# Editing a minibinder against an IraD/Gp25-like protein

The target is the IraD/Gp25-like domain-containing protein from Lachnotalea glycerini.

Target sequence: MTIDTSSFDLNFNYQSPEIEDIKRCLVTLYSTKAGQQPLDREFGLACDFISAPIDVCKNLYALEVIEKTERYEKRAQVADVTYHTNYDTGQLEPIILLGAADHYKEVGEDEE

Starting binder: NKFLERLKKRMDEVYPGLEGAKKRFLFYVLRQGDKVKNYSDEKMEEIIDIYIEKFKRYIKAVEERLKNN

A model of the two together, with the target as the first chain:
């Protein structure tokens, strides 16, 4: 069973006029294989998990999505990464939930 | 849990501080269950090495984001 990095789904847990633009940026980011952009070889996802067990691969994919979102889309933050199992293909299809960006405050530690 | 203790120790060696970011990173490492306890000590260390390389990249991205804030 492998992760289908081309069949991800993006959901947002908030409303904002910026969401359409953020979604377009994230679709490009998550659809790009890192190393394909000559001017920025880190842009995109580096998803080489060939030797890892599937549970580790799920973690590594989620961590790659989180890292690249932190680096390239500062208006949003990954809230969760989950997977839908497609039993017809034997592949996991990522479901990426986005929230508004925070600055690493604890839940309930809002100073506003 | 031997895996979690080893991973936390190495993460602290890489970057002391940013405890909120470390907690977020660990949430994803632990989310898919923990089958690592069925592995040999050698395999466990191999997997920790992989996570530490990911952590180095992640914590650098967090640090850079905070500099520009």
């Amino acid at each position: 069973m492998t992760i289908d990095t081309s069949s991800f789904d993006l959901n947002f847990n908030y409303q904002s006029p910026e969401i359409e633009d953020i979604k377009r940026c994230l679709v490009t980011l998550y659809s790009t294989k890192a190393g394909q952009q000559p001017l920025d070889r880190e842009f995109g996802l580096a998803c080489d998990f060939i030797s890892a067990p599937i549970d580790v691969c799920k973690n590594l994919y989620a961590l790659e999505v989180i890292e690249k979102t932190e680096r390239y889309e500062k208006r949003a933050q990954v809230a969760d990464v989950t997977y839908h199992t497609n039993y017809d293909t034997g592949q996991l299809e990522p479901i990426i939930l986005l929230g508004a960006a925070d600055h690493y405050k604890e839940v309930g530690e809002d100073e506003e | 849990n031997k895996f979690l203790e080893r991973l936390k120790k190495r993460m602290d060696e890489v970057y002391p501080g940013l405890e909120g970011a470390k907690k977020r990173f660990l949430f994803y490492v632990l989310r898919q269950g923990d089958k690592v306890k069925n592995y040999s000590d050698e395999k466990m260390e191999e997997i920790i090495d992989i996570y530490i390389e990911k952590f180095k990249r992640y914590i650098k991205a967090v640090e850079e984001r905070l500099k520009n804030n």

All structures and binding outcomes here are computed predictions, not measurements.

## Step 1: R24F

Arg24, in the binder's second helix, touches target Gln77, hydrogen-bonds to the Val78 backbone and forms a salt bridge with Asp102. Does R24F lose or gain predicted affinity relative to the starting design, our first reference?

Result: It loses a great deal. The variant cannot be placed reliably on the target, probably because phenylalanine supplies neither polar link.

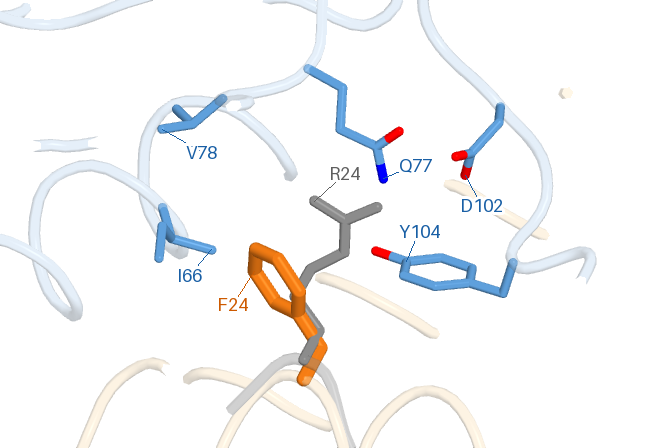
R24F overlaid on the earlier pose, with the old side chain gray, the new one orange, and target residues including Gln77, Val78 and Asp102 blue. Only one of the repeated predictions is pictured each time, with dashes for its possible hydrogen bonds; the description keeps to bonds found in a majority of the models.

## Step 2: Q32F

Binder loop residue Gln32 lies against target Lys58 and Asn59. Does Q32F retain less predicted affinity than the reference?

Result: No, it holds more and becomes the reference. Phe32 keeps both neighbors, reaches target Asp55 and Tyr83, and adds a backbone hydrogen bond to Asn59. The ring's broader coverage seems to outweigh a lost salt bridge between binder Lys35 and target Asp55.

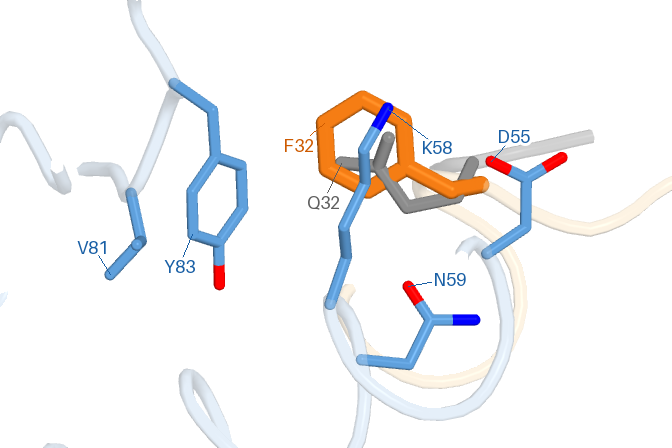
Q32F with target Asp55, Lys58, Asn59 and Tyr83.

## Step 3: R31Y

Arg31, in the binder's second helix, forms a salt bridge with target Asp80. Is R31Y a good or bad idea for binding?

Result: A bad idea; modelled binding drops sharply. Tyr31 only grazes target Asp80, Val81 and Thr82, and binder Arg24 loses its hydrogen bond to target Val78. A neutral ring apparently cannot replace the charge pair.

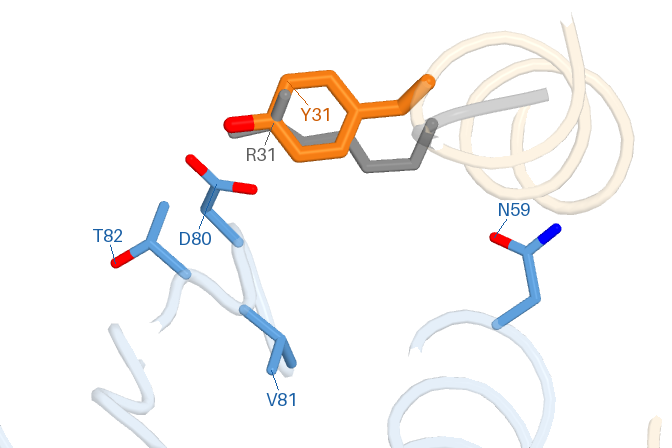
R31Y with target Asp80, Val81 and Thr82.

## Step 4: Y28F

Tyr28, in the binder's second helix, rests on target Ala62, Leu63, Ile66 and Val81 and hydrogen-bonds to the Ala79 backbone. Is Y28F beneficial, detrimental or neutral?

Result: Beneficial in the prediction, so the edit is kept. Phe28 contacts target Ala62, Ile66, Val78 and Asp80, while binder Phe27 and Val29 gain contacts with target Asp80 and Leu63, respectively. Dropping the hydroxyl may let the ring settle better into this largely nonpolar patch.

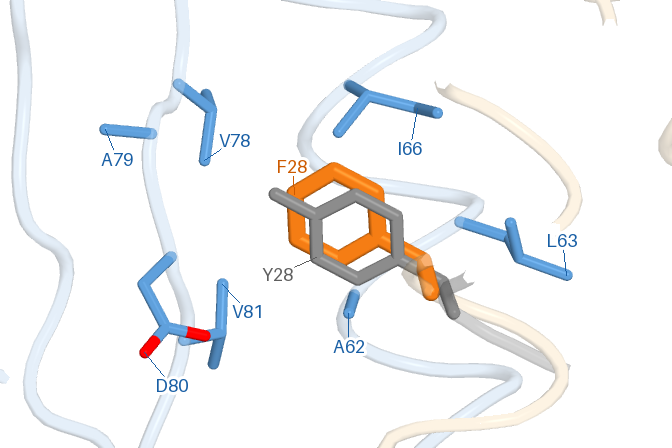
Y28F with target Ala62, Ile66, Val78 and Ala79.

## Step 5: F27A

Phe27, in the same binder helix, now leans on target Asp80. Does F27A lose or gain affinity relative to the reference?

Result: Predicted affinity falls steeply. Ala27 makes no lasting target contact. A methyl group is probably too short to reach, and the ring may also have supported the binder's fold.

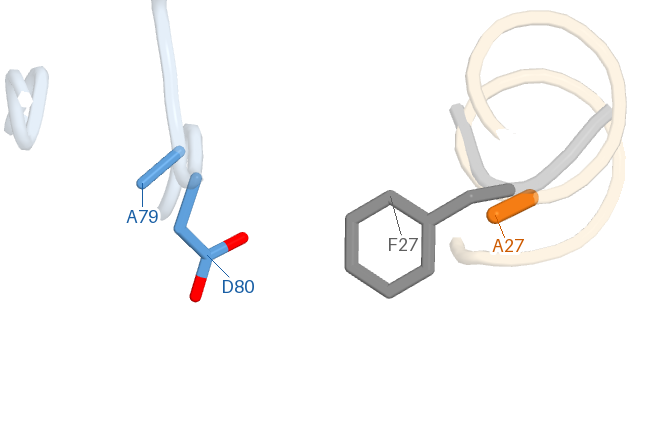
F27A with target Ala79 and Asp80.

## Step 6: F28L

Binder Phe28 sits against target Ala62, Ile66, Val78 and Asp80. Does F28L retain less affinity than the reference?

Result: Yes, it is predicted to retain far less. Leu28 touches only target Leu63 and Ile66, the binder shifts, and its Arg24 loses the hydrogen bond to target Val78. Hydrophobicity alone seems insufficient without a ring spanning the target's helix and strand.

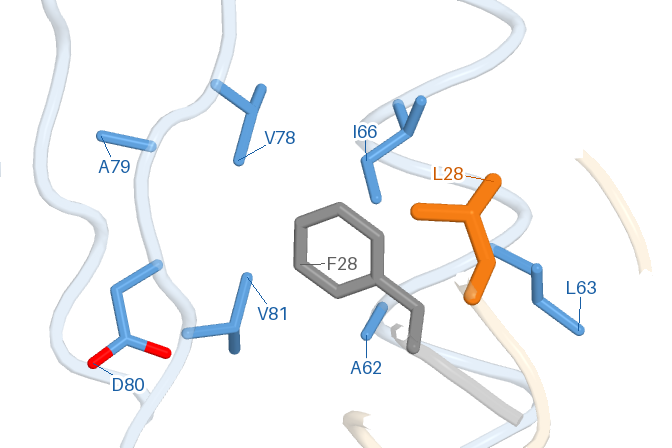
F28L with target Ala62, Leu63, Ile66 and Val78.

## Step 7: R65Y

Arg65, in the binder's third helix, pairs with target Glu70, hydrogen-bonds to the Asp102 backbone and touches Tyr104. Is R65Y a good or bad idea?

Result: Neither, really. Predicted binding holds steady, and the reference stays. Tyr65 lies against target Lys74 and His103, which may offset the lost polar links.

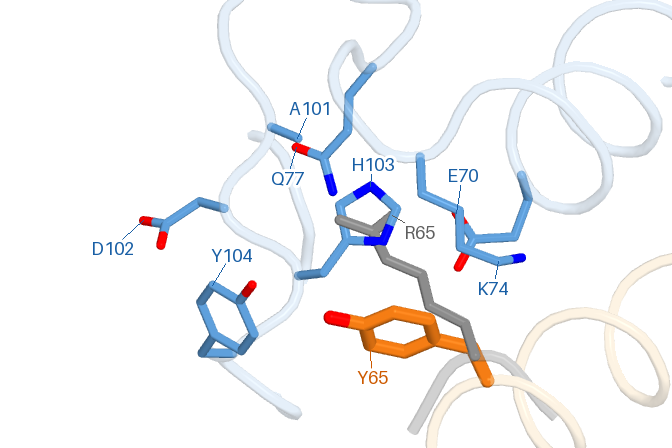
R65Y with target Glu70, Lys74, Asp102 and His103.

## Step 8: Y58N

Tyr58, in the binder's third helix, rests on target Ile66 and Glu70. Which label fits Y58N: beneficial, detrimental or neutral?

Result: Strongly detrimental to modelled binding. Asn58 touches target Glu67 instead, and binder Phe27 and Phe28 both lose contacts. The large ring may brace the neighboring helix against the target in a way a small amide cannot.

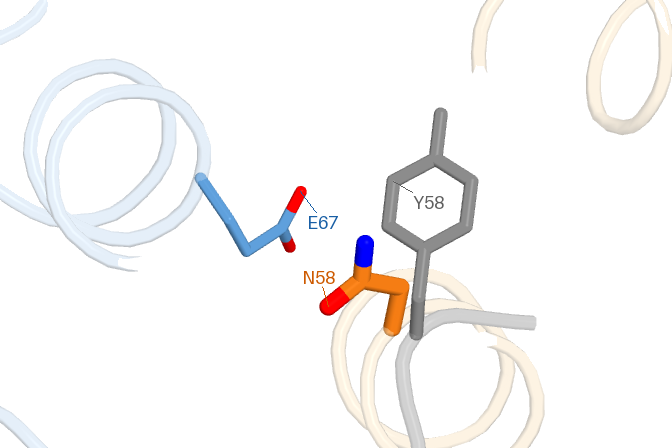
Y58N with target Glu67, the old binder overlaid on the new pose.

## Step 9: R31I

Binder Arg31 still pairs with target Asp80. Does R31I lose or gain affinity against the reference?

Result: It loses heavily in the prediction. Ile31 merely brushes target Asp80 and Val81. Binder Phe28 and Phe32 gain contacts, but these apparently cannot repay the missing salt bridge.

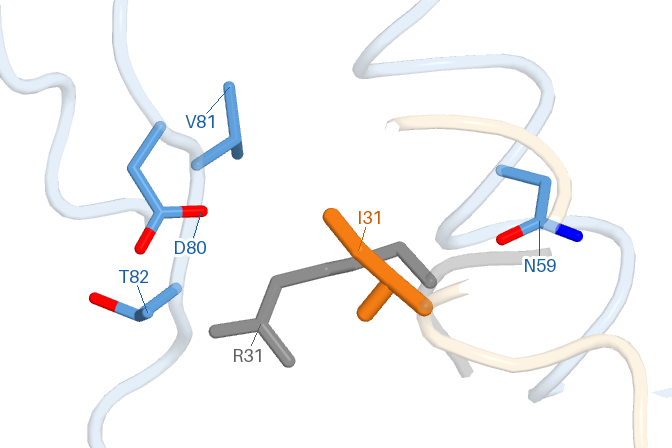
R31I with target Asp80 and Val81.

## Step 10: R57H

Arg57, in the binder's third helix, forms salt bridges with target Glu42 and Glu67 but lies near the positive Lys68 and Arg71. Does R57H retain less affinity than the reference?

Result: No, predicted affinity is about the same, and the edit is not kept. His57 touches target Glu67 and makes a backbone hydrogen bond to Arg71. Lost attraction and relieved repulsion may roughly cancel.

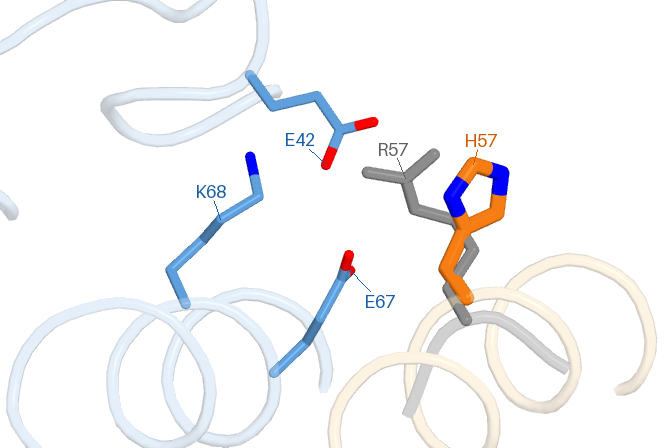
R57H with target Glu42, Glu67 and Lys68.

## Step 11: G33N

Binder loop residue Gly33 just skims target Asp55. Is G33N a good or bad idea for binding?

Result: A good idea; predicted affinity rises, and this becomes the reference. Asn33 has no persistent target contact to explain the gain. Elsewhere, binder Phe32, Lys43 and Tyr51 pick up target Asn59, Pro53 and Val56, respectively, while binder Arg65 loses its hydrogen bond to target Asp102. Replacing flexible glycine may steady the loop.

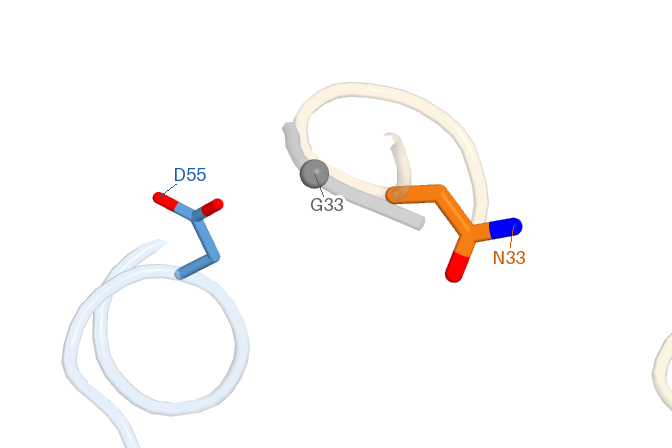
G33N with target Asp55.

## Step 12: I50W

Ile50, in the binder's third helix, touches target Leu60. Is I50W beneficial, detrimental or neutral?

Result: Neutral for predicted binding, so the reference stands. Trp50 also reaches target Ala52 and Val56, but binder Lys54 loses its packing against target Glu64 and its salt bridge with Glu67. The trade appears even.

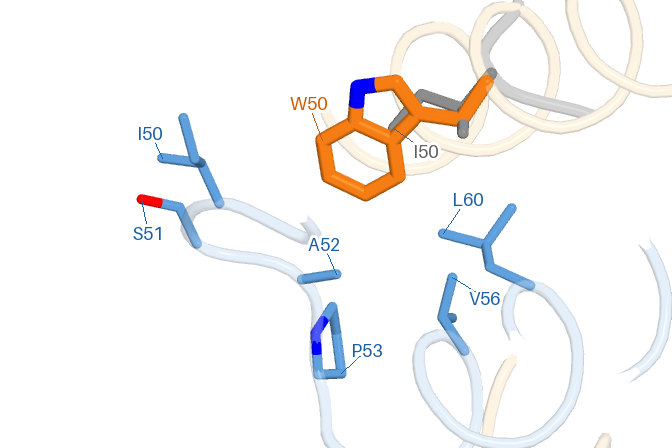
Binder edit I50W with target Ala52, Val56 and Leu60.

## Step 13: Y51M

Tyr51, in the binder's third helix, covers target Val56, Asn59, Leu60 and Leu63 and hydrogen-bonds to Asn59. Does Y51M lose or gain affinity relative to the reference?

Result: It loses much of its predicted affinity. Met51 touches only target Asn59 and Leu60, and the hydrogen bonds to Asn59 from binder positions 51 and 32 disappear. Despite new polar links elsewhere, a flexible chain seems a poor substitute for the ring and hydroxyl.

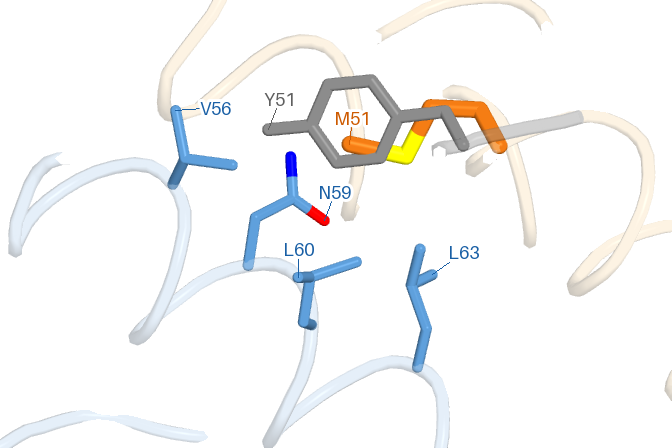
Y51M with target Val56, Asn59, Leu60 and Leu63.

## Step 14: F28T

Binder Phe28 spans the target's helical Ala62 and Ile66 and its strand residues Val78 and Asp80. Does F28T retain less affinity than the reference?

Result: Yes, it is computed to retain less. Thr28 touches target Ala62, Leu63 and Ile66 but misses the strand, and binder Phe27 parts from target Asp80. As with leucine, limited reach is the likely cause.

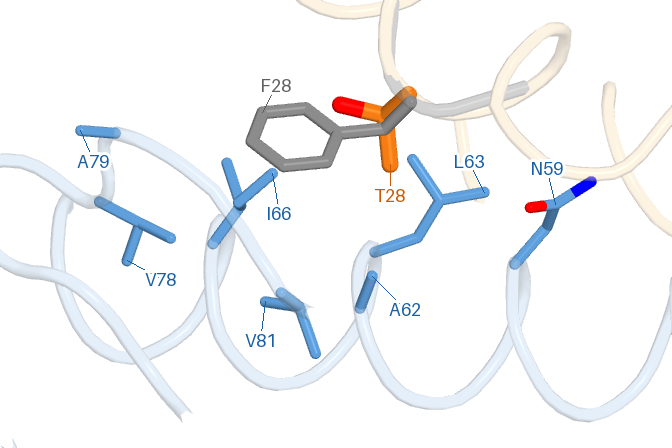
F28T with target Ala62, Leu63, Ile66 and Val78.

## Step 15: R31H

Binder Arg31 holds its salt bridge to target Asp80. Is R31H a good or bad idea?

Result: A bad idea; expected binding falls sharply. His31 does hydrogen-bond to target Asp80, but this shorter, mostly neutral side chain probably cannot match arginine's charge attraction.

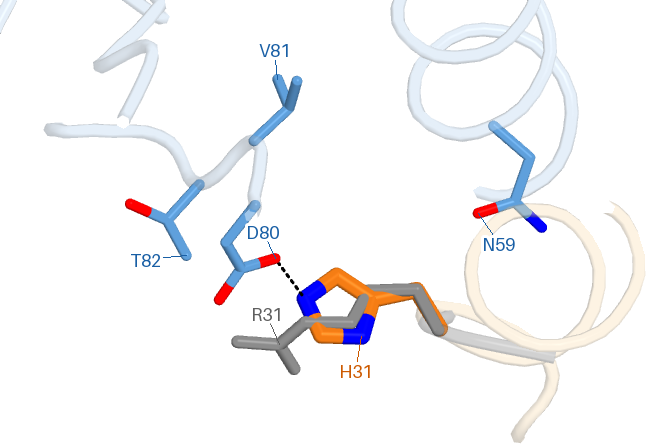
R31H with target Asp80, Val81 and Thr82.

## Step 16: G20R

Gly20, in the binder's second helix, makes glancing contact with target Glu106 and Val107. Which label fits G20R: beneficial, detrimental or neutral?

Result: Neutral in the prediction, and the edit is not kept. Arg20 forms a salt bridge with target Asp102, perhaps too exposed to water to add much.

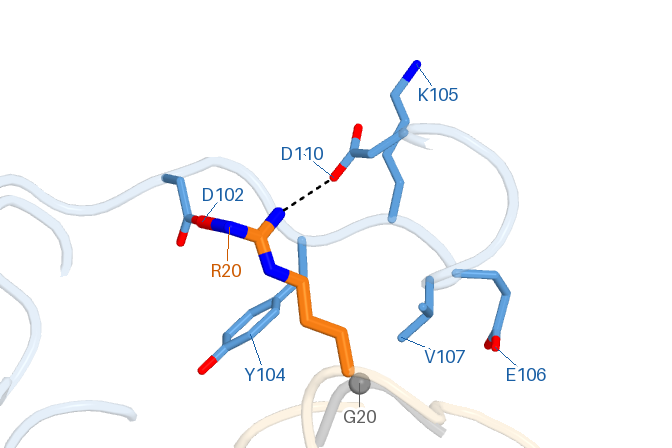
G20R with target Asp102, Glu106 and Val107.

## Step 17: R57D

Binder Arg57 pairs with target Glu42 and Glu67, close to Lys68 and Arg71. Does reversing its charge with R57D lose or gain affinity?

Result: Neither gain nor loss is predicted, and the reference stays. Asp57 gives up both salt bridges, sits near the like-charged target Glu67 and makes a backbone hydrogen bond to Arg71. This mixed-charge patch seems to have little preference.

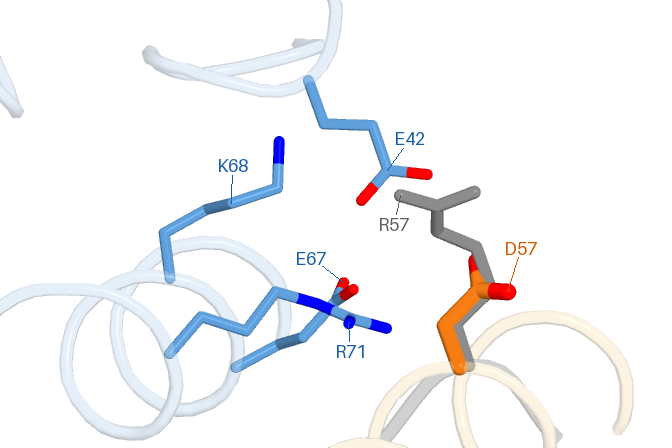
R57D with target Glu42, Glu67, Lys68 and Arg71.

## The design with Y28F, Q32F and G33N

The best design carries these three edits and is predicted to bind far better than the start.

Final sequence: NKFLERLKKRMDEVYPGLEGAKKRFLFFVLRFNDKVKNYSDEKMEEIIDIYIEKFKRYIKAVEERLKNN

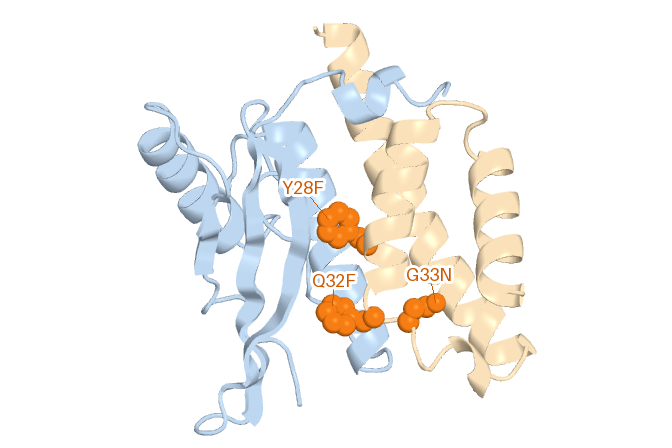
The final complex, with the target pale blue, the binder pale orange and the side chains changed by Y28F, Q32F and G33N as orange spheres.

## What this target wants from a binder

The predictions favor aromatic side chains along the target helix from Asp55 to Ile66 and the adjacent strand. Binder position 28 does best with phenylalanine, which reaches both surfaces. Binder Phe32 covers target Lys58, Asn59 and Tyr83, while binder Tyr51 combines nonpolar packing with a hydrogen bond to target Asn59. Binder Phe27 and Tyr58 also appear to need their bulk.

Arginine is favored at binder position 31, facing target Asp80, and at position 24, facing the target's Val78 backbone. Asparagine is preferred to glycine at binder position 33, probably indirectly. Binder positions 20, 50, 57 and 65 tolerate the edits tried, so an added contact or salt bridge need not improve predicted binding.

The predictions argue against replacing the binder's rings at 27, 28, 51 or 58 with smaller, nonaromatic side chains, and against removing its positive charge at 24 or 31.